# Reshaping a minibinder against Gar1

The target was the H/ACA RNA-protein complex protein Gar1.

Target sequence: MICLGKVSHLNTQNLAIVLAKEKVNKNTKIFDSEMKLVGRVVNIFGPVKQPYLAISANKGFRITRLVGREVYRK

Starting binder sequence: NELVEVNGFIQSKDQRKEMARYAKKLLKILRKGGAKEAKKLKKLIKKIKKKLKKMPKVSMSVWNILDTLEYMIDEGEFDLLEEMLEAMIKAGQ

Computed backbone of the complex, before any changes:
């Protein structure tokens, strides 16, 4: 798995914001450090060299648990 | 609400130029007073959000960008804020 970076905060739409090392596509599956599927990328914005990702958590997952934690893609 | 990459910046195609205009206003305030303008910057962002709520079909990227600008202000990341605003202006050319 490839580390994308830490979740910096939640936005007003309760999405986890990550300043990522690289651009990823919308709908990319997102995993936690225990390789658990926790959500997916729903939006991408900002500089292409260091893009921001907005991540929507899977139903039933407490997205607040991701703040300050690293997230991953396959 | 299609995402596009223009001048190395990813955002909504439909609001790209409008976001650049907002960025110019914010950057002018930031360059005049730096960190001490934090309340004025956040007040302007809140006004922009109220204006955009009245518009149809505002892209998710617009809300995400504005929330991130507010976050940068709250965290005292004014160098990062300036870089983002400059990139938004360049992307609206």
């Amino acid at each position: 798995m490839i580390c994308l970076g830490k979740v910096s905060h939640l936005n007003t739409q309760n999405l986890a914001i990550v300043l990522a090392k690289e651009k990823v596509n919308k709908n990319t599956k997102i995993f936690d450090s225990e390789m658990k599927l926790v959500g997916r990328v729903v939006n991408i914005f900002g500089p292409v060299k260091q893009p921001y990702l907005a991540i929507s958590a899977n139903k039933g997952f407490r997205i607040t648990r991701l703040v300050g934690r690293e997230v991953y893609r396959k | 609400n299609e995402l596009v990459e223009v001048n190395g910046f990813i955002q909504s195609k439909d609001q790209r130029k409008e976001m650049a205009r907002y960025a110019k206003k914010l950057l002018k305030i930031l360059r005049k007073g730096g960190a001490k303008e934090a309340k004025k910057l956040k007040k302007l962002i809140k006004k922009i959000k109220k204006k955009l709520k009245k518009m149809p079909k505002v892209s998710m990227s617009v809300w995400n960008i504005l929330d991130t600008l507010e976050y940068m202000i709250d965290e005292g990341e004014f160098d990062l804020l300036e870089e983002m605003l400059e990139a938004m202006i360049k992307a609206g050319q």

Every structure here was predicted, and every binding outcome was inferred from those predictions rather than measured.

## Step 1. Position 31

We begin in the binder's first helix, with R to K at position 31. The arginine had no consistent contact with the target. Computed binding stayed about level, and the starting design remained the incumbent, our best so far. Lysine kept the positive charge and likewise found no partner. Elsewhere, binder Y71 lost its hydrogen bond to the backbone of target S8.

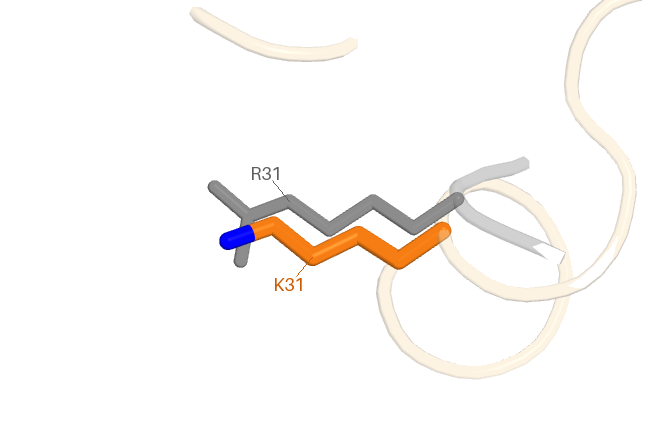
R to K at position 31, with the old side chain gray and the new one orange; target residues, blue in close-ups, are too distant to appear here. In every panel, a dashed line is a polar contact in that particular model; the description keeps to bonds found in a majority of the models.

## Step 2. Position 72

Next came M to L at position 72, in helix 3, where methionine grazed target Y52. The calculation was indifferent, so methionine stayed. Leucine, also hydrophobic, brushed the same ring. Binder Y71 again lost its hydrogen bond, at no apparent cost.

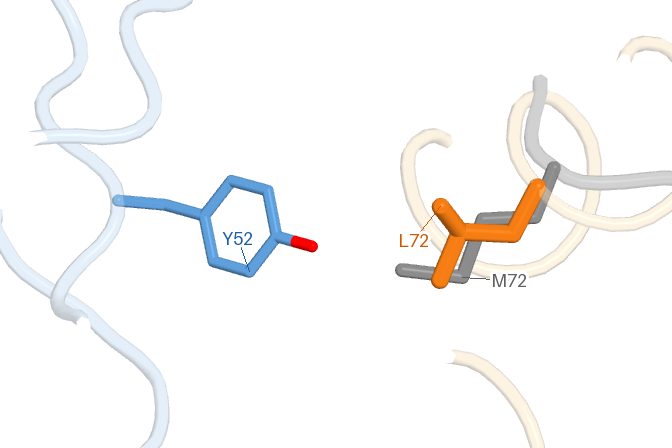
M to L at position 72, beside target Y52.

## Step 3. Position 64

On the same helix, N64 hydrogen-bonded to target N11 and N43 and rested against F45. What about N to F at position 64? Predicted binding hardly moved, and the incumbent held. The ring gave up the hydrogen bonds but spread across target N11, L15, N43, F45 and A54, so broader packing may have offset the lost polar contacts.

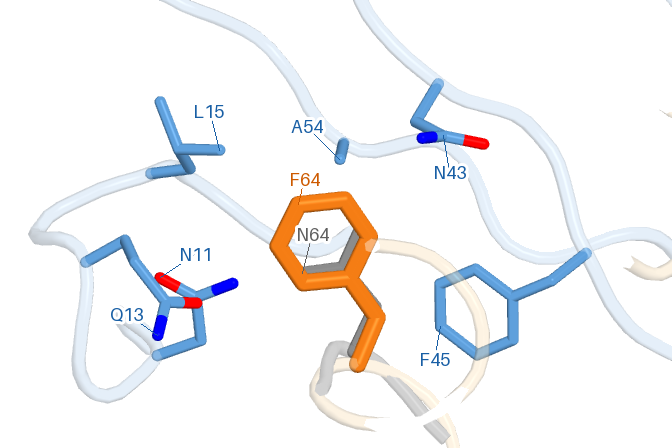
N to F at position 64, among target N11, Q13, L15, N43, F45 and A54.

## Step 4. Position 8

In the loop between the binder's strands, G8 shared a backbone hydrogen bond with target V48. The replacement, G to S at position 8, was computed to be roughly neutral and was not kept. Serine had no lasting target contact, and the binder shifted. Its second strand lost some contacts, while its S61, M84 and A87 engaged target N43, G46 and P47, respectively, perhaps in compensation.

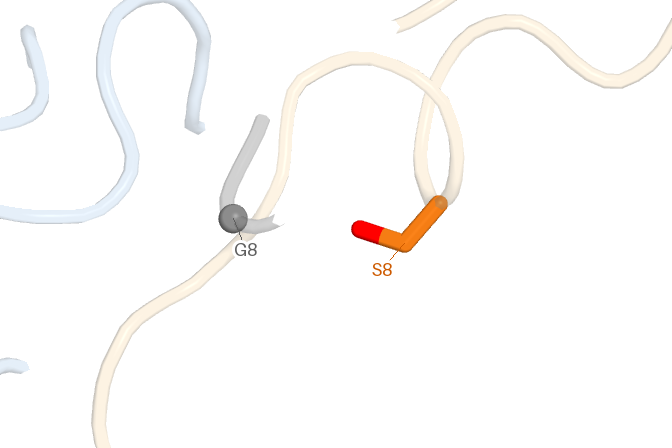
G to S at position 8, with the old binder laid onto the new pose.

## Step 5. Position 71

Back in helix 3, consider Y to S at position 71. The tyrosine lay against target S8 and H9 and hydrogen-bonded to the S8 backbone. This variant was a poorer predicted binder and was dropped. It could not be placed reliably on the target, so we can only suspect that serine was too short to stand in for the ring.

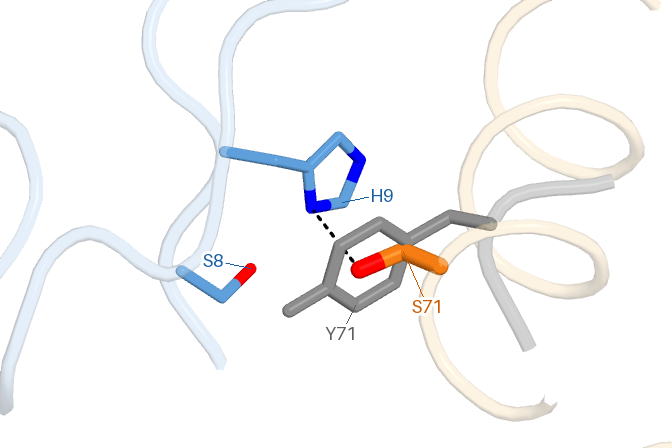
Y to S at position 71, with target S8 and H9.

## Step 6. Position 65

Binder I65, also in helix 3, nestled against target F45. With I to F at position 65, computed binding went down, and isoleucine stayed. The new ring only skimmed F45. Although binder S61 gained a hydrogen bond to target N43, the strand region lost contacts with target P47 and V48. Two aromatic rings can pair well, but this one probably did not fit the space.

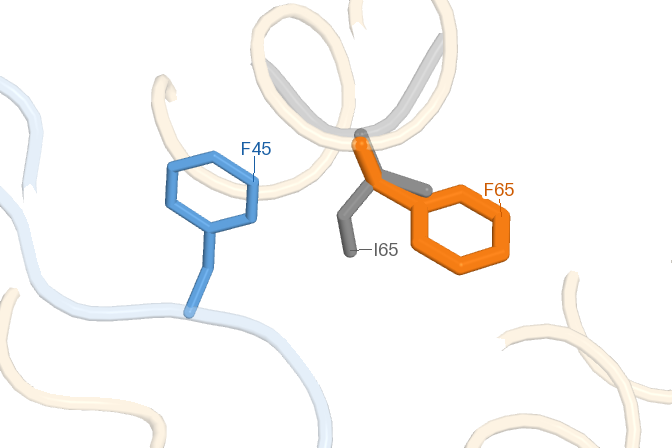
I to F at position 65, next to target F45.

## Step 7. Position 61

One helical turn away, S61 made only glancing contact with target N43 and F45. The replacement was S to D at position 61. It was strongly disfavored by the calculation and was discarded. No trustworthy arrangement of the complex emerged, though one plausible cause was the cost of burying a charge beside an aromatic ring.

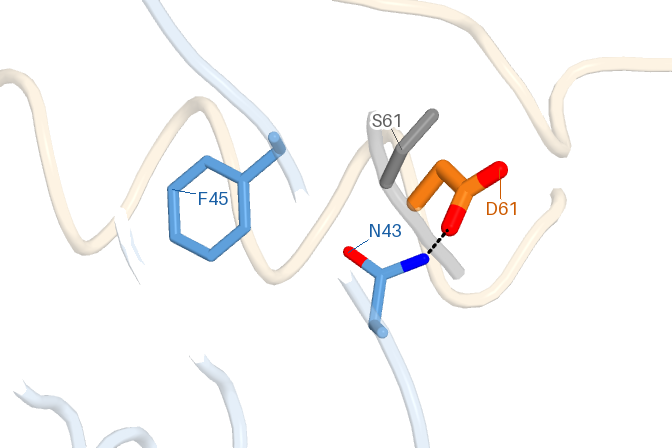
S to D at position 61, with target N43 and F45.

## Step 8. Position 71

Then came Y to T at position 71, exchanging the ring that met target S8 and H9. This was predicted to diminish binding, so tyrosine remained. Threonine still reached H9 but not S8, and binder N64 lost its hydrogen bond to target N43. Taken with serine, that suggested a short hydroxyl side chain could not supply the ring's reach and surface.

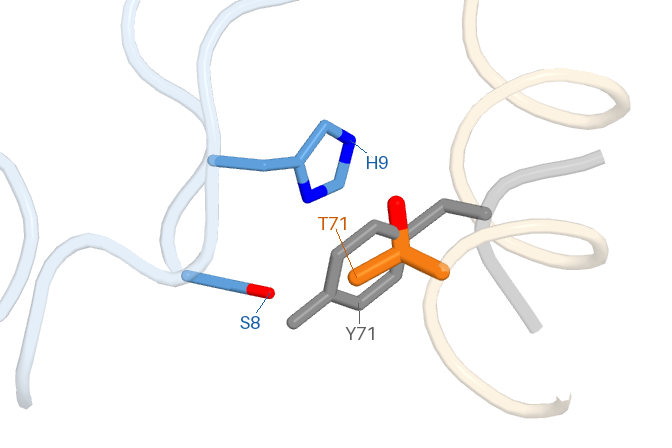
Y to T at position 71, alongside target S8 and H9.

## Step 9. Position 64

Recall that binder N64 bridged target N11 and N43 while touching F45. N to D at position 64 kept the shape and added a charge. It was computed to be unfavorable and was set aside. Aspartate retained those contacts, although binder I10 and M60 lost touch with target K23 and N43, respectively. Stripping water from a carboxylate may have cost more than its hydrogen bonds repaid.

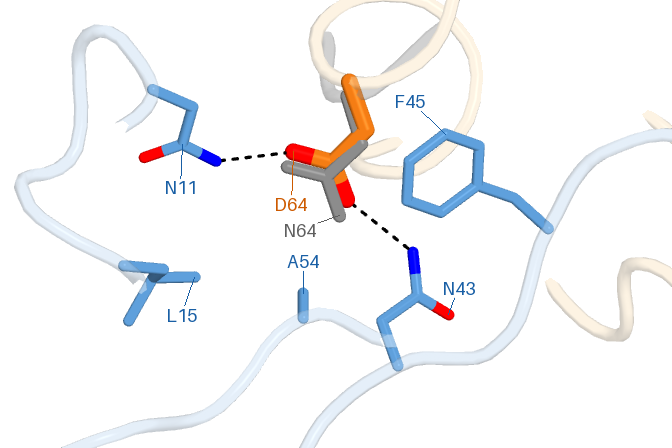
N to D at position 64, among target N11, L15, N43, F45 and A54.

## Step 10. Position 61

S to M at position 61 put a long, nonpolar side chain where serine had lightly brushed target N43 and F45. Computed binding fell sharply, and the incumbent stood. The placement of the binder was too uncertain to read contacts from, but methionine may simply have needed more room than the site offered.

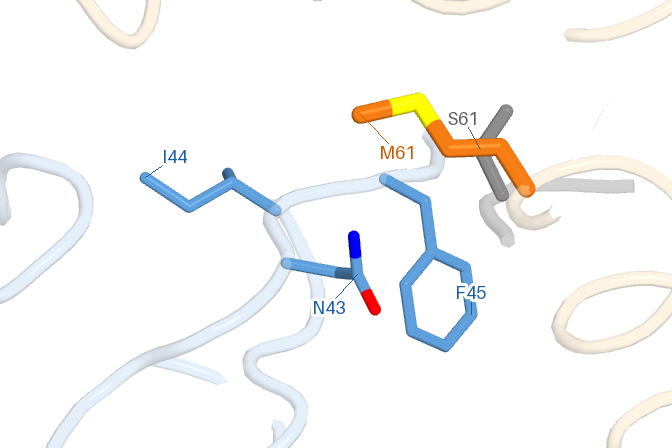
S to M at position 61, with target N43, I44 and F45.

## Step 11. Position 61

Now take S to T at position 61, which added a methyl group to that same serine at the edge of target N43 and F45. The variant was a better predicted binder and became the incumbent.

Threonine hydrogen-bonded to N43, and the binder shifted. Its M84 and A87 met target G46 and P47, respectively, while its F9 left those residues and its G8 lost the backbone bond to target V48. The branch may have held the hydroxyl in place, without aspartate's charge or methionine's length.

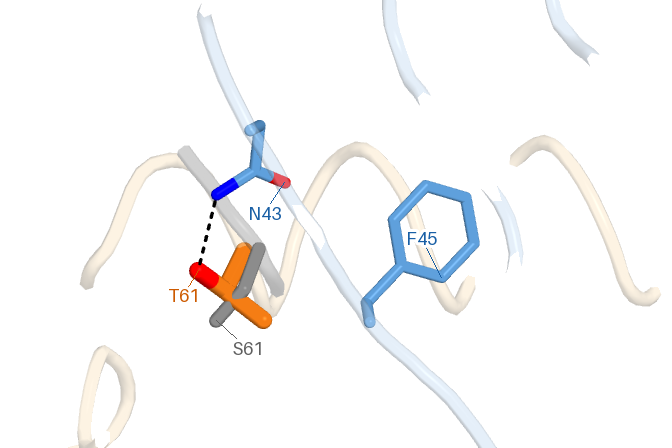
S to T at position 61, beside target N43 and F45.

## Step 12. Position 64

With T61 in place came N to H at position 64. The asparagine still bonded to target N11 and N43 and leaned on F45. The calculation disfavored histidine, and asparagine stayed. Histidine touched target L15, N43 and F45 and kept the hydrogen bond to N43, but not to N11. It seemed to offer neither asparagine's neutral bridge nor phenylalanine's wider coverage.

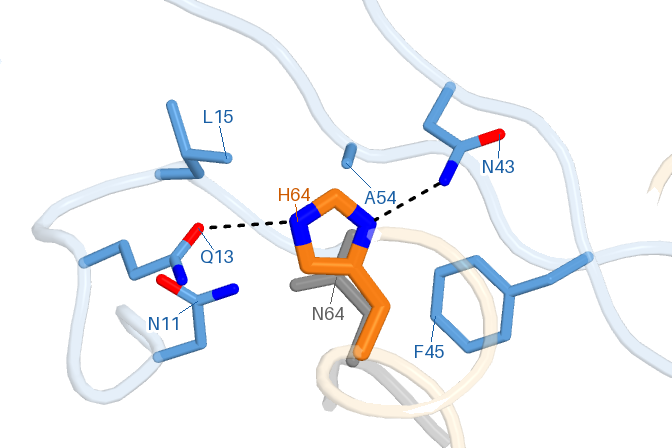
N to H at position 64, among target N11, Q13, L15, N43, F45 and A54.

## Step 13. Position 30

Over in helix 1, L to V at position 30 shortened a residue that had no regular contact with Gar1. Computed binding went up, and V30 joined T61 in the incumbent. Valine did not engage the target either, so the contacts did not explain the gain. An effect on the binder's own packing was only a possibility.

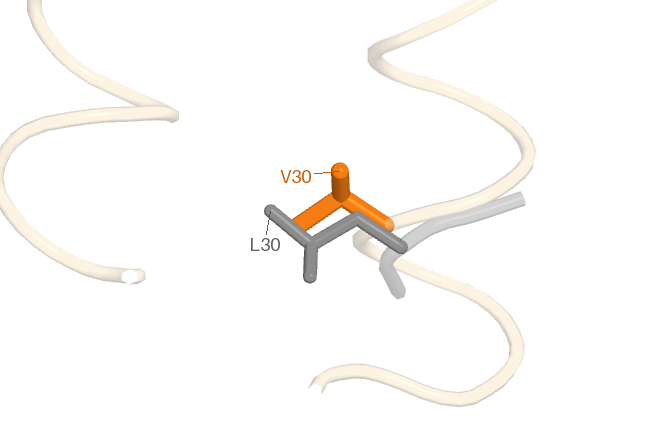
L to V at position 30, with no target residue near enough to draw.

## Step 14. Position 3

In the incumbent's first strand, L3 lay against target G46. The replacement, L to E at position 3, gave a poorer predicted binder and was not adopted. Glutamate made no sustained target contact. Leucine could cover the flat backbone surface of a glycine, whereas a charged side chain probably preferred water.

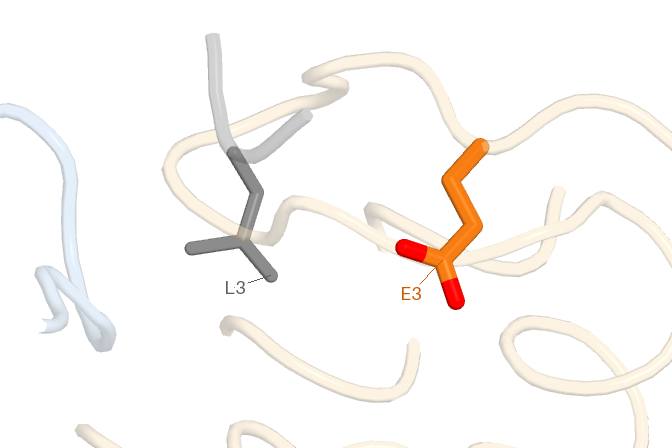
L to E at position 3, with the old binder superimposed on the new pose.

## Step 15. Position 2

Next door, E to F at position 2 changed a loop residue that just reached target V48. This was computed to be unfavorable, and glutamate remained. Phenylalanine came near target G46, P47 and V48 without settling firmly on any of them. Those contacts gave no clear reason for the decline, though the ring may have been left largely exposed.

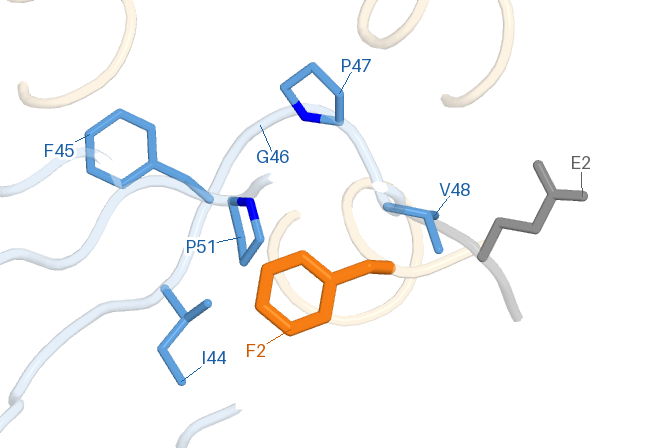
E to F at position 2, with target residues including G46, P47 and V48.

## Step 16. Position 73

I to V at position 73 trimmed a helix 3 residue with no persistent target partner. Predicted binding was essentially unchanged, and so the incumbent kept isoleucine. Valine also stayed out of the interface, presumably leaving Gar1 facing much the same surface.

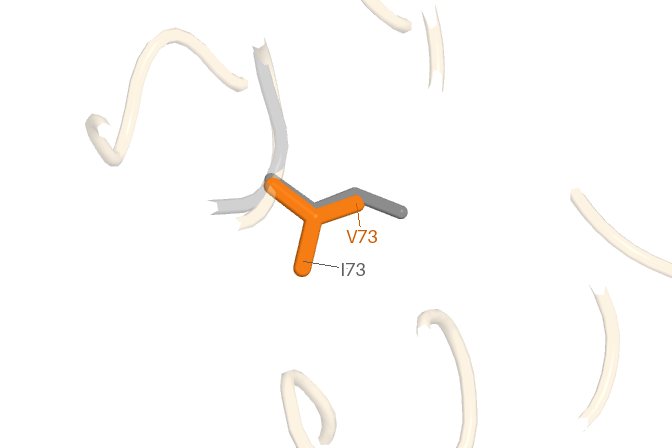
I to V at position 73, with no target residue in drawing range.

## Step 17. Position 87

In helix 4, A87 rested on target P47. A to V at position 87 enlarged that side chain. The replacement was predicted to diminish binding and was left behind. Valine kept the proline contact, and binder E83 gained one too. More contact evidently was not enough, and the added bulk may have hindered the seating of the rest of the binder.

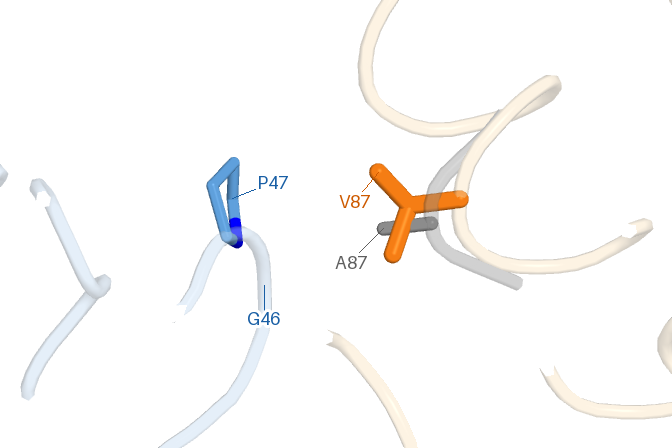
A to V at position 87, near target G46 and P47.

## Step 18. Position 87

A to G at position 87 removed the methyl group that sat on target P47. This was favored by the calculation, and G87 entered the incumbent.

Glycine itself had no stable target contact, but the binder moved. Its G8 regained the backbone bond to target V48, its E5 met V48 again, and its F9 returned to target G46 as its M84 left. With valine below alanine and glycine above it, the likely lesson was that less bulk here let the strands settle onto the target's loop.

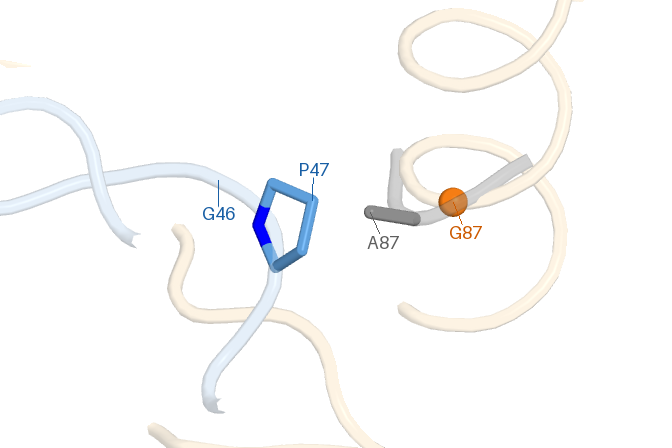
A to G at position 87, near target G46 and P47.

## Step 19. Position 3

In this arrangement, binder L3 lay against target I44, giving L to E at position 3 a different setting. Computed binding dropped steeply, and leucine stayed. Glutamate merely grazed target V48. Binder E5 and G8 lost their hold on V48, and binder I10 left target F45, while binder M84 returned to target G46. The penalty may have exceeded that of step 14 because leucine now supported the strands through a hydrophobic side-chain contact.

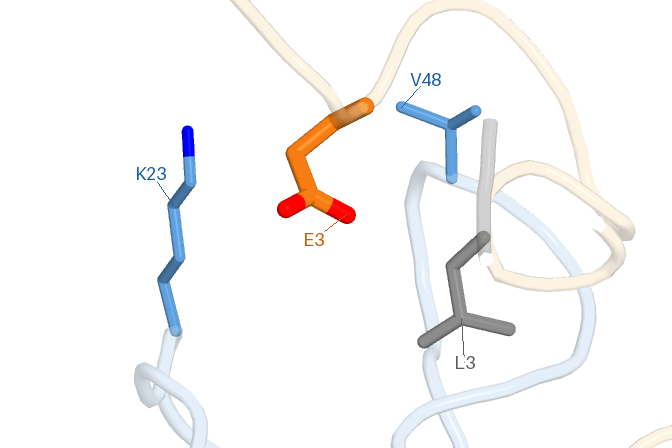
L to E at position 3, with target K23 and V48 and the old binder laid onto the new pose.

## The resulting design

The best design overall was the incumbent from step 18, a far better predicted binder than the start, with a confidently modelled interface. It carried S to T at position 61, L to V at position 30 and A to G at position 87.

Final binder sequence: NELVEVNGFIQSKDQRKEMARYAKKLLKIVRKGGAKEAKKLKKLIKKIKKKLKKMPKVSMTVWNILDTLEYMIDEGEFDLLEEMLEGMIKAGQ

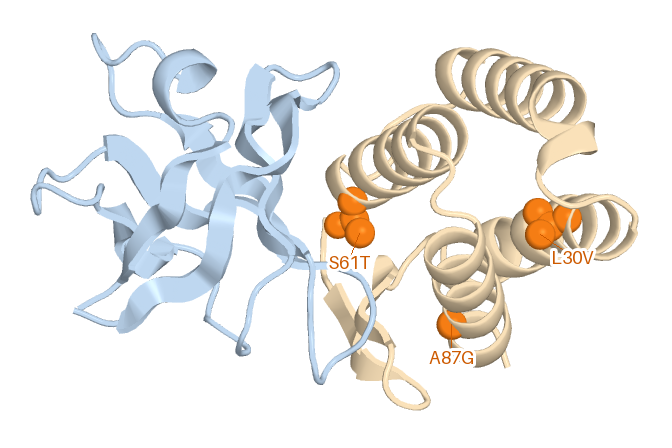
The whole final complex, with the target pale blue, the binder pale orange and the side chains that differ from the start as orange spheres.

## What Gar1 asked of a binder

So what did the predictions favor? First, they favored binder strands seated along target I44 to V48. Binder G8 and I10 made backbone hydrogen bonds to target V48 and G46, the binder's hydrophobic L3, F9 and I10 covered that stretch, and its E5 formed a salt bridge with target K23. Glycine at binder position 87 appeared to leave room for this arrangement.

Second, they favored a helix fitted closely around target F45 and Y52, which were covered by binder I65, T68 and M72, with M84 helping from helix 4. Facing target N43, position 61 did best with small, uncharged threonine. Position 64 suited asparagine, bridging target N11 and N43, although phenylalanine did about as well. Position 71 preferred tyrosine's ring against target H9. Binder M60 on target V42 and N43, and binder D67 on target N11 and T12, completed the interface, though neither was varied.

The calculation disfavored negative charge at binder positions 3, 61 and 64, histidine at 64, and short side chains at 71. It also went against methionine at 61, phenylalanine at 2 or 65, and valine at 87. On this surface, the predictions rewarded small adjustments of fit over added hydrophobic bulk.